Target, the antidote component of a bacterial toxin-antitoxin system: MNNLFSYPFKIRLLSKEEGGGYLISFPDFNECISDGETPEEAIKNGFDALQETIDALYNKGFSIPEPFSGSKSKNKIASEISEN

Starting binder, a 126-residue nanobody: QVQLVESGGGPVEAGGSLRLSCAASGRTFSSYNIAWFRQAPGKEREFLSVLLKRISLASIADSVKGRFTMSRDPAKITVYLQMNGLKPEDTAVYYCAASSGKSASAYAPLVGDFDWGQGTQVTVSS

Structure prediction before any mutation:
Amino acid sequence: MNNLFSYPFKIRLLSKEEGGGYLISFPDFNECISDGETPEEAIKNGFDALQETIDALYNKGFSIPEPFSGSKSKNKIASEISEN
Amino acid sequence: QVQLVESGGGPVEAGGSLRLSCAASGRTFSSYNIAWFRQAPGKEREFLSVLLKRISLASIADSVKGRFTMSRDPAKITVYLQMNGLKPEDTAVYYCAASSGKSASAYAPLVGDFDWGQGTQVTVSS
Repeated sequence: MNNLFSYPFKIRLLSKEEGGGYLISFPDFNECISDGETPEEAIKNGFDALQETIDALYNKGFSIPEPFSGSKSKNKIASEISEN
Repeated sequence: QVQLVESGGGPVEAGGSLRLSCAASGRTFSSYNIAWFRQAPGKEREFLSVLLKRISLASIADSVKGRFTMSRDPAKITVYLQMNGLKPEDTAVYYCAASSGKSASAYAPLVGDFDWGQGTQVTVSS
């Protein structure tokens, strides 16, 4: 039985052009991301998102990715947001 | 709660481009994460991209990275999905979805707290 803190996460700084602050992502999931203006806020928002995702998977009867399962190609630093 | 309208779909030849639009009923998207999904006949809804409400960075699914990009206008009234290099396998109904939460997930259909548009058909002929 794994708790939320068994899952690795990545945090990176966002450029001014990206909106500033910090992006958090969870590599074991097929896209579970959040952000915050500070590292602490990003972490809080990220774990809230992770909990919500795990609850949804459990409630719908889906398998929950194991920690360090490394969902392939989950490094989703997204493309630039256009200034149109 | 918020009504979304997709537009810009239609027939297109392989290799072509389309720009899809998603607009909320006369309001800005400043309070919403906006995502694009698609659903081909007989398949489950597939995540394509998401724009978190606070930042100017879109996460793009690997299957379309390099061909699809997401943007929003400066007034934050409309969000776009630019689709280039279209292939017959891109044929699907394309949906935008909005969420007021602080995060976004490819698991959005499972979470259940999203407002969805009615979709716009994209048909790519060979």

The site centred on the target's Ile33–Gly36 strand. The binder's CDR2 loop lay near target Leu14 and Asp35, while CDR3 followed the strand and covered the helical face from Asn45 to Lys60. Numbering is sequential along each chain rather than by an antibody scheme, and all mutations are in the binder. All structures and binding effects here were computed, not measured.

## Candidate 1

Leu52Ile+Ser56Gly+Ala58Val+Tyr107Phe was made in the starting design, the first reference. Leu52 had contacted target Ile33 and Ser34, Ser56 target Glu18, and Ala58 nothing consistently. Tyr107 had rested against target Phe29, Thr53 and Leu57 and hydrogen-bonded to the Asn30 backbone. For this variant, predicted binding was worse. No reliable pose emerged, although removal of the tyrosine hydroxyl may have contributed.

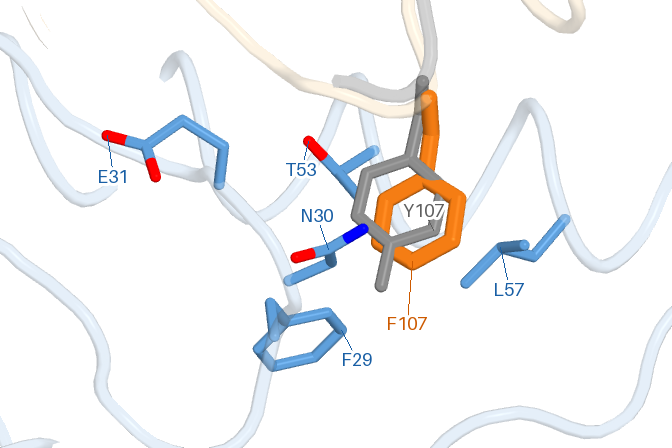
Tyr107Phe beside target Phe29, Asn30 and Thr53, with the old side chain gray, the new one orange and target residues blue. Dashes in these pictures mark polar contacts in a single prediction; the text counts only contacts that most of the models share.

## Candidate 2

Arg54Gly+Lys102Arg+Ser103Val+Ala104Ser replaced an arginine salt-bridged to target Asp35, along with residues touching target Ser34, Ala49 and Ile33, respectively. Due to these mutations, the modelled interaction was undermined. The placement was uncertain, but glycine offers neither charge nor side-chain packing.

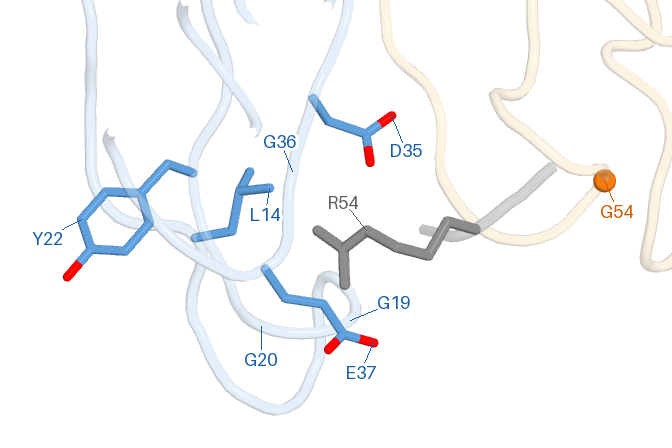
Arg54Gly, overlaid on the reference pose, near target Gly19, Gly20 and Asp35.

## Candidate 3

Leu51Phe+Ile55Pro+Ser56Asn+Tyr107Asp altered the non-contacting Leu51, Ile55 against target Leu14 and Asp35, Ser56 at target Glu18, and Tyr107. Predicted binding afterwards was reduced. No dependable pose was found; aspartate plausibly suited the tyrosine's partly hydrophobic surroundings poorly.

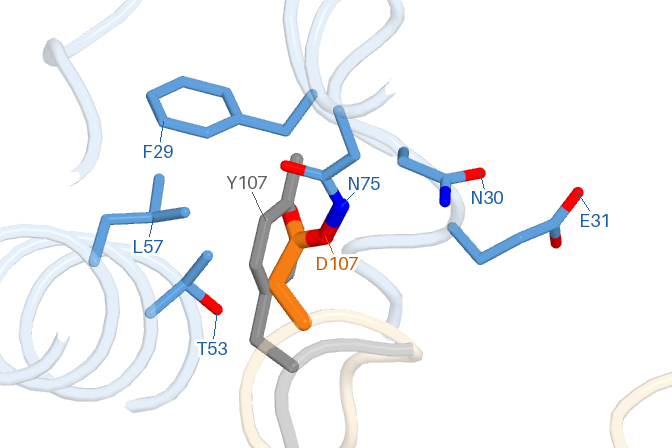
Tyr107Asp near target Phe29, Thr53 and Leu57.

## Candidate 4

Arg54Gly+Leu57Gly+Ser103Val+Ala106Ile changed residues that had met target Asp35, Leu23, Ala49 and Glu31, respectively. The combination weakened predicted binding. The pose was unresolved, though the glycines may have stripped packing from CDR2 and loosened it.

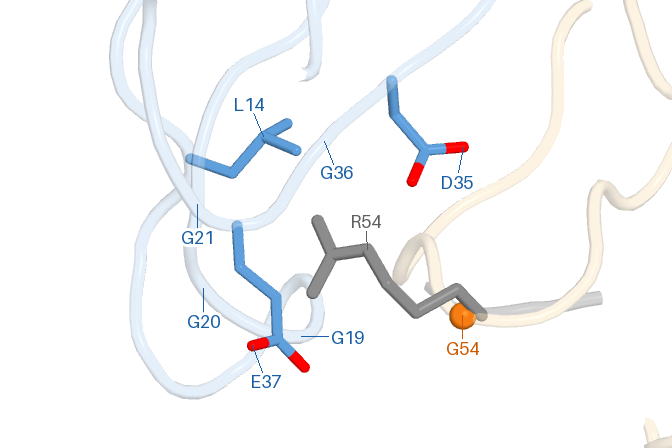
Arg54Gly, overlaid on the reference pose, beside target Gly20, Asp35 and Glu37.

## Candidate 5

In Arg54Ile+Ile55Thr+Lys102Pro+Ser103Leu, Arg54 had bonded to target Asp35 and the Gly19 and Gly20 backbone, and Ile55 had touched target Leu14 and Asp35. Lys102 had met target Ser34 and Asn45, and Ser103 target Ala49. With these mutations in place, the binder was predicted to outbind the reference, and it became the new one.

The pose shifted. Ile54 lay along target Asp35–Glu37, the backbones of Ile54 and Thr55 both hydrogen-bonded to Asp35, and the threonine side chain bonded to it too. Pro102 kept the backbone bond to target Ser34 and added Asp48 and Ala49, while Leu103 reached target Glu52. Binder Leu57 gained target Leu14, but the bonds from Ser56 to target Glu18 and Ser59 to target Glu31 disappeared. Short-range hydrogen bonds and added helix packing probably outweighed the lost salt bridge, although no mutation was isolated.

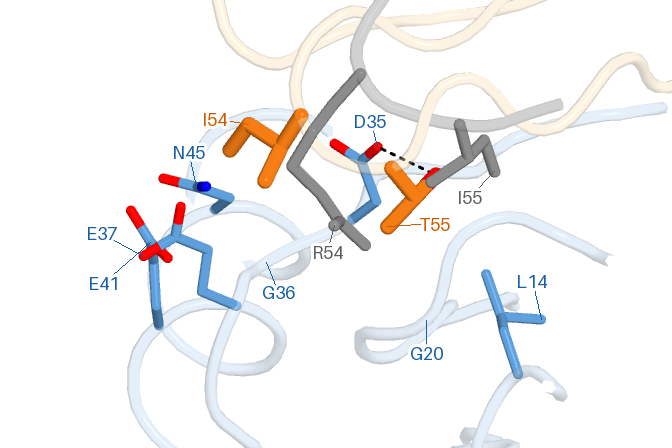
Arg54Ile+Ile55Thr beside target Leu14, Asp35 and Glu37.

## Candidate 6

Lys53Asn+Ile54Asn+Thr55Gln+Leu103Val altered Lys53, which grazed target Asp35, the Ile54–Thr55 pair bonded to it, and Leu103 on the target helix. The variant's interface was predicted to bind far worse. No credible pose resulted; the longer glutamine may have been unable to reproduce threonine's bond.

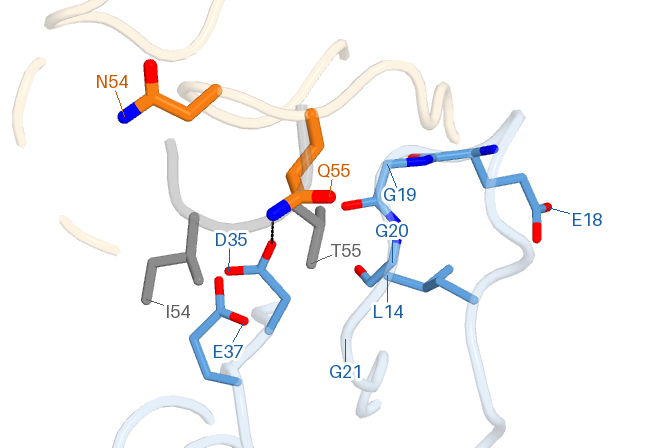
Ile54Asn+Thr55Gln near target Leu14, Gly21 and Asp35.

## Candidate 7

Leu52Arg+Pro102Asn+Val111Asn+Asp113Met replaced Leu52 on target Ile33 and Asp35, Pro102 between the target's strand and helix, and Val111 and Asp113 near target Glu52. Due to these changes, the computed interaction was severely undermined. The pose was indeterminate, but lost nonpolar packing perhaps outweighed any relief of repulsion between Asp113 and target Glu52.

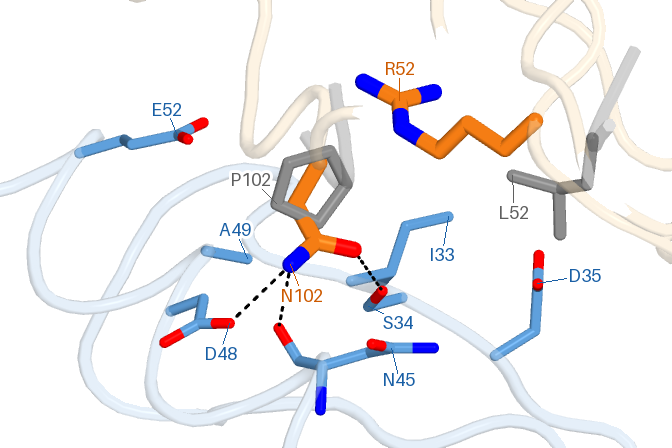
Leu52Arg+Pro102Asn near target Ile33, Ser34 and Asn45.

## Candidate 8

Ile54Ser+Ser56Gln+Ala106Arg+Val111Asn changed Ile54 on the target strand, Ser56 at the edge of target Asp35, Ala106 backbone-paired with target Glu31, and Val111 on target Glu52. Modelled binding fell sharply. Without a trustworthy pose, lost hydrophobic packing was only a possible cause.

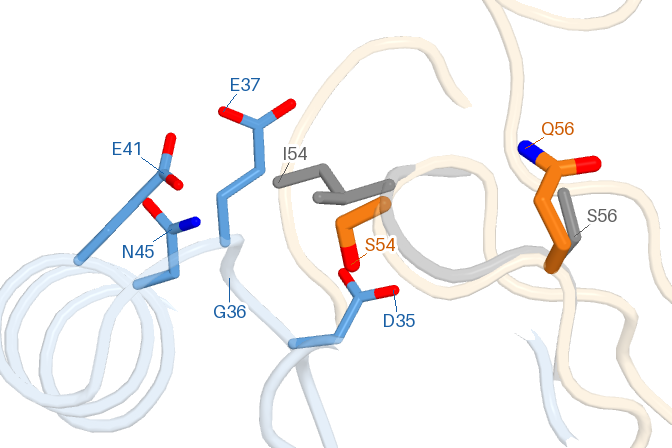
Ile54Ser+Ser56Gln, overlaid on the reference pose, near target Asp35 and Glu37.

## Candidate 9

In Ile54Leu+Ser56Glu+Tyr107Leu+Leu110Ile, Ile54 and Ser56 had adjoined target Asp35, Tyr107 target Phe29 and Thr53, and Leu110 target Phe62. The set greatly weakened predicted binding. No pose was established; an acid near target Asp35 and loss of the aromatic ring were both plausible liabilities.

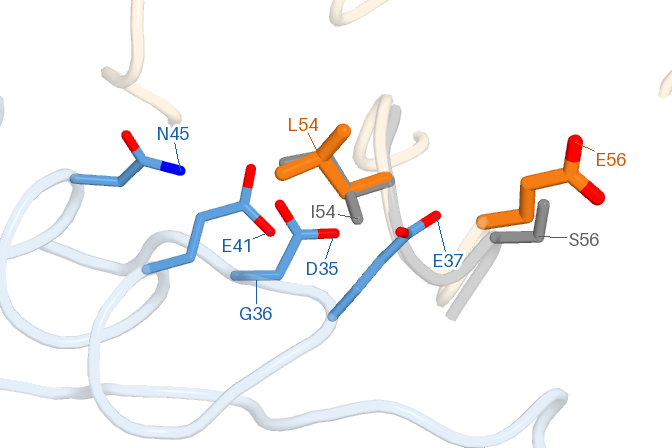
Ile54Leu+Ser56Glu beside target Asp35, Gly36 and Glu37.

## Candidate 10

Leu57Arg+Ser59Tyr+Pro102Trp+Ala104His replaced Leu57 on target Leu14 and Leu23, Ser59 skimming target Glu31, and Pro102 and Ala104, whose backbones bonded to target Ser34 and Ile33. With these in place, the binder was expected to underperform the reference by a wide margin. Its position was uncertain, but bulky rings may have kept CDR3 off the strand.

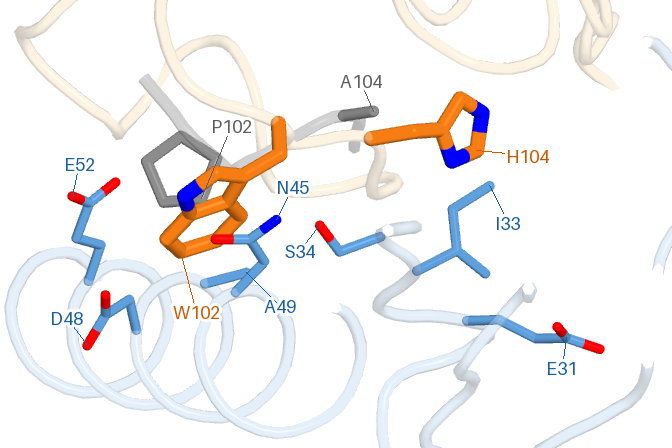
Pro102Trp+Ala104His near target Ile33, Ser34 and Ala49.

## Candidate 11

Ile54Arg+Thr55Ile+Leu57Thr+Ala106Val restored the starting residues at the pair bonded to target Asp35 and changed contacts with target Leu23 and Glu31. For this variant, predicted binding was much worse. No reliable pose emerged, though isoleucine necessarily lacked threonine's hydrogen-bonding hydroxyl.

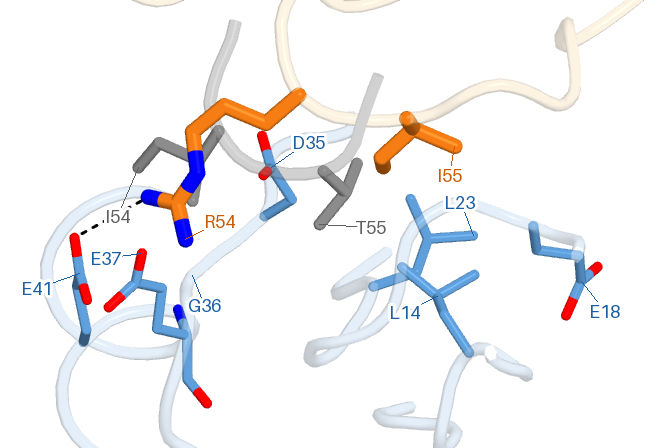
Ile54Arg+Thr55Ile near target Leu14, Asp35 and Glu37.

## Candidate 12

Ser31Asp+Ile54Arg+Ser56Asn+Leu103Ser altered the non-contacting Ser31 in CDR1, Ile54 and Ser56 by target Asp35, and Leu103 on target Ala49 and Glu52. Due to these mutations, the modelled interaction was heavily undermined.

In a shifted pose, Arg54 touched target Asp35 without a salt bridge, Ser103 retained only target Ala49, and Asp31 stayed out of contact. Asn56 and Ser59 restored the original bonds to target Glu18 and Glu31, while the unchanged Thr55 lost its packing on target Leu14 and Gly21 and its backbone bond to Asp35. This suggested that the peripheral bonds were a poor substitute for a close fit around Asp35.

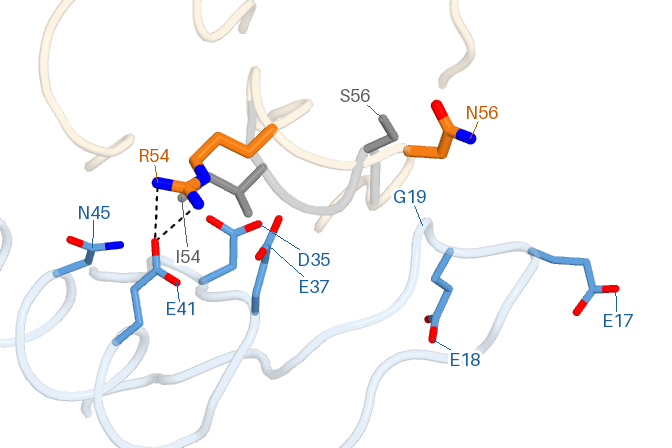
Ile54Arg+Ser56Asn beside target Glu18, Asp35 and Glu37.

## Candidate 13

Ile54Arg+Thr55Ile+Leu57Thr+Tyr107Phe changed the CDR2 residues covering target Asp35, Leu14 and Leu23, plus the tyrosine bonded to target Asn30. Predicted binding was greatly reduced. The pose was unresolved, but the CDR2 mutations shared with candidate 11 offered a likely common cause.

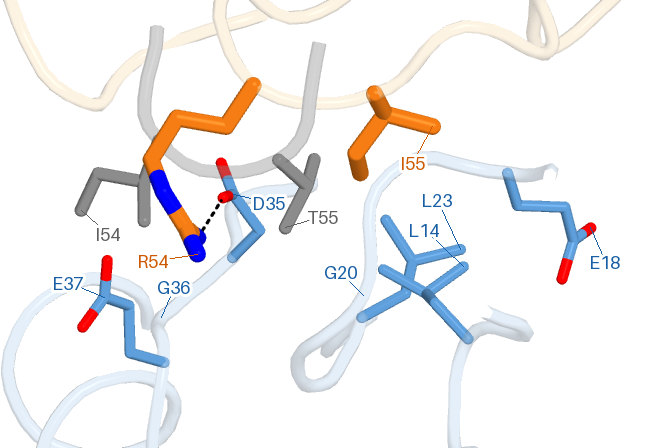
Ile54Arg+Thr55Ile near target Leu14, Leu23 and Asp35.

## Candidate 14

In Leu103Pro+Ser105Arg+Tyr107Trp+Asp113Asn, Leu103 and Tyr107 had lain on the target helix, Ser105 had bonded to the target Glu31 backbone, and Asp113 had neighboured target Glu52. The combination markedly weakened computed binding. No dependable pose was found; arginine and tryptophan may have crowded the interface.

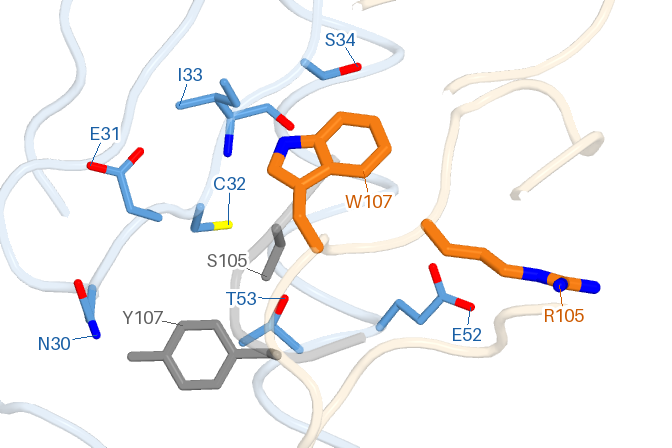
Ser105Arg+Tyr107Trp, overlaid on the reference pose, near target Asn30, Glu31 and Thr53.

## Candidate 15

Ile54Arg+Thr55Pro+Pro102Phe+Tyr107Phe replaced residues hydrogen-bonded to target Asp35, Ser34 and Asn30. With these in place, the binder was predicted to fall far short of the reference. Its placement was unclear, but proline at 55 had neither a backbone NH nor a hydroxyl to offer target Asp35.

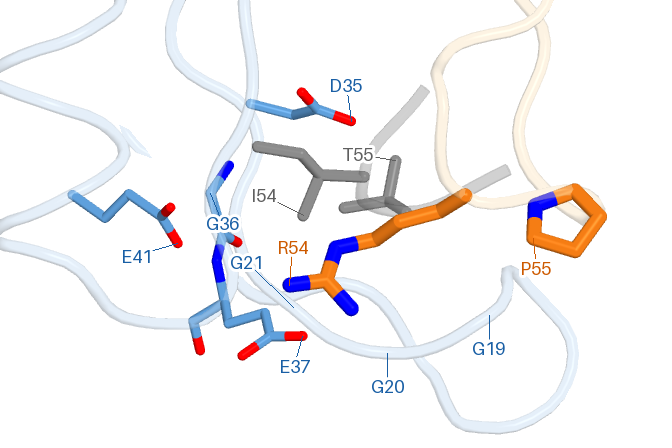
Ile54Arg+Thr55Pro, overlaid on the reference pose, near target Gly21 and Asp35.

## Candidate 16

Ser31Asp+Ala108Leu+Pro109Ile+Phe114Leu changed residues with no consistent target contact. For this variant, the interface was predicted to bind better, and it became the reference.

Among the new residues, only Ile109 reached the target, brushing Ile81. Binder Tyr107 gained target Ile77, and Leu52 regained target Ser34. Phe47 lost its packing on target Glu31, Ala106 its backbone bond to that residue, and Ala104 its packing on target Ile33. These contacts did not clearly explain the gain, which may have reflected an adjusted CDR3 conformation.

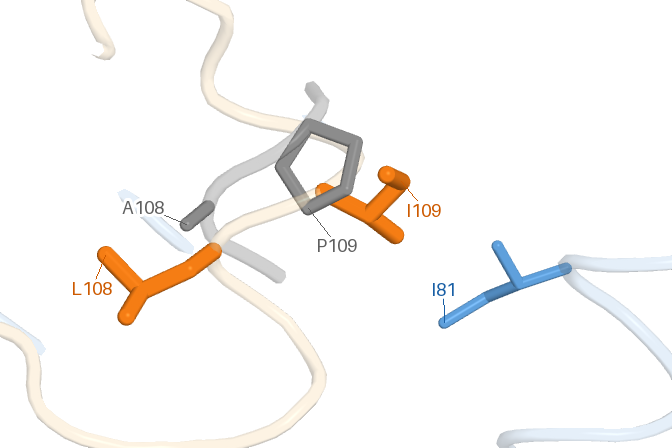
Ala108Leu+Pro109Ile near target Ile81.

## Candidate 17

In Leu52Asp+Leu57Thr+Leu103Val+Tyr107Phe, the leucines had contacted target Asp35, Leu23 and Ala49, respectively, and Tyr107 had nestled among target Phe29, Thr53, Leu57 and Ile77. Due to these mutations, the predicted interaction was severely undermined. No credible pose resulted; Asp52 may have repelled target Asp35.

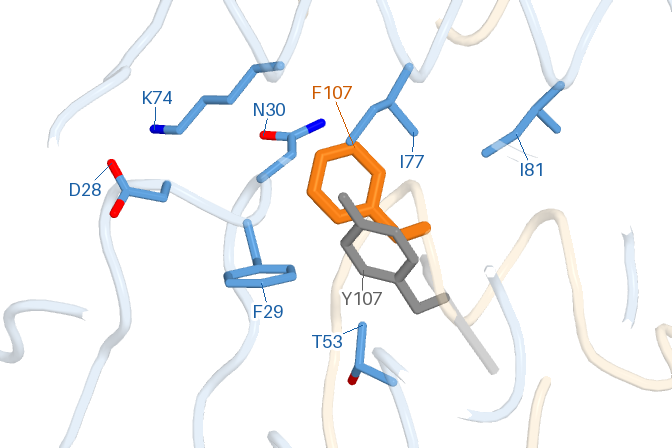
Tyr107Phe near target Phe29, Thr53 and Ile77.

## Candidate 18

Ile54Leu+Tyr107His+Ile109Tyr+Leu110His altered Ile54 on the target strand, Tyr107 against target Phe29, Ile109 grazing target Ile81, and Leu110 on target Leu57 and Phe62. Computed binding dropped steeply. The pose was indeterminate, though the histidines probably suited the hydrophobic patch less well.

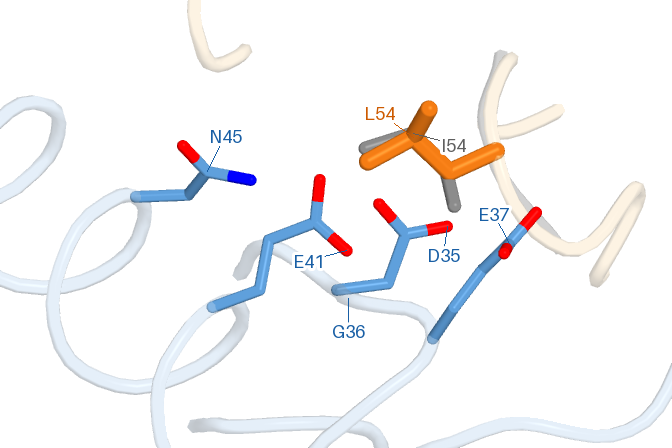
Ile54Leu beside target Asp35, Gly36 and Glu37.

## Design preferences

Candidate 16 was the best design, with far better predicted binding than the start and a moderately confident interface. It carried Ser31Asp+Arg54Ile+Ile55Thr+Lys102Pro+Ser103Leu+Ala108Leu+Pro109Ile+Phe114Leu.

Final sequence: QVQLVESGGGPVEAGGSLRLSCAASGRTFSDYNIAWFRQAPGKEREFLSVLLKITSLASIADSVKGRFTMSRDPAKITVYLQMNGLKPEDTAVYYCAASSGPLASAYLILVGDLDWGQGTQVTVSS

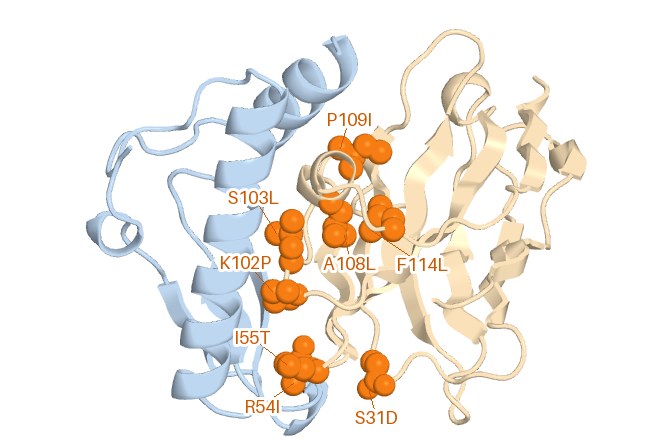
The final complex, with the target pale blue, the binder pale orange and side chains differing from the start as orange spheres.

Because mutations always came in groups, preferences at single positions remained inferences. The predictions favored a close fit to the target strand: binder Ile54 and the small, hydroxyl-bearing Thr55 at Asp35, compact Pro102 and Ala104 bonding through their backbones to Ser34 and Ile33, and Ser105 at Glu31. Around this core they favored nonpolar or aromatic packing, with binder Leu52 on the strand, Leu57 on target Leu14 and Leu23, Leu103 and Val111 on the helix, and Tyr107 and Leu110 on the patch formed by target Phe29, Leu57 and Phe62.

They disfavored combinations that enlarged binder residues 104–106, placed acids near target Asp35, made the packing residues polar, or replaced Tyr107. Restoring Arg54 never accompanied a predicted gain, suggesting that this acidic site favored shape fit and well-placed hydrogen bonds over opposite charge alone.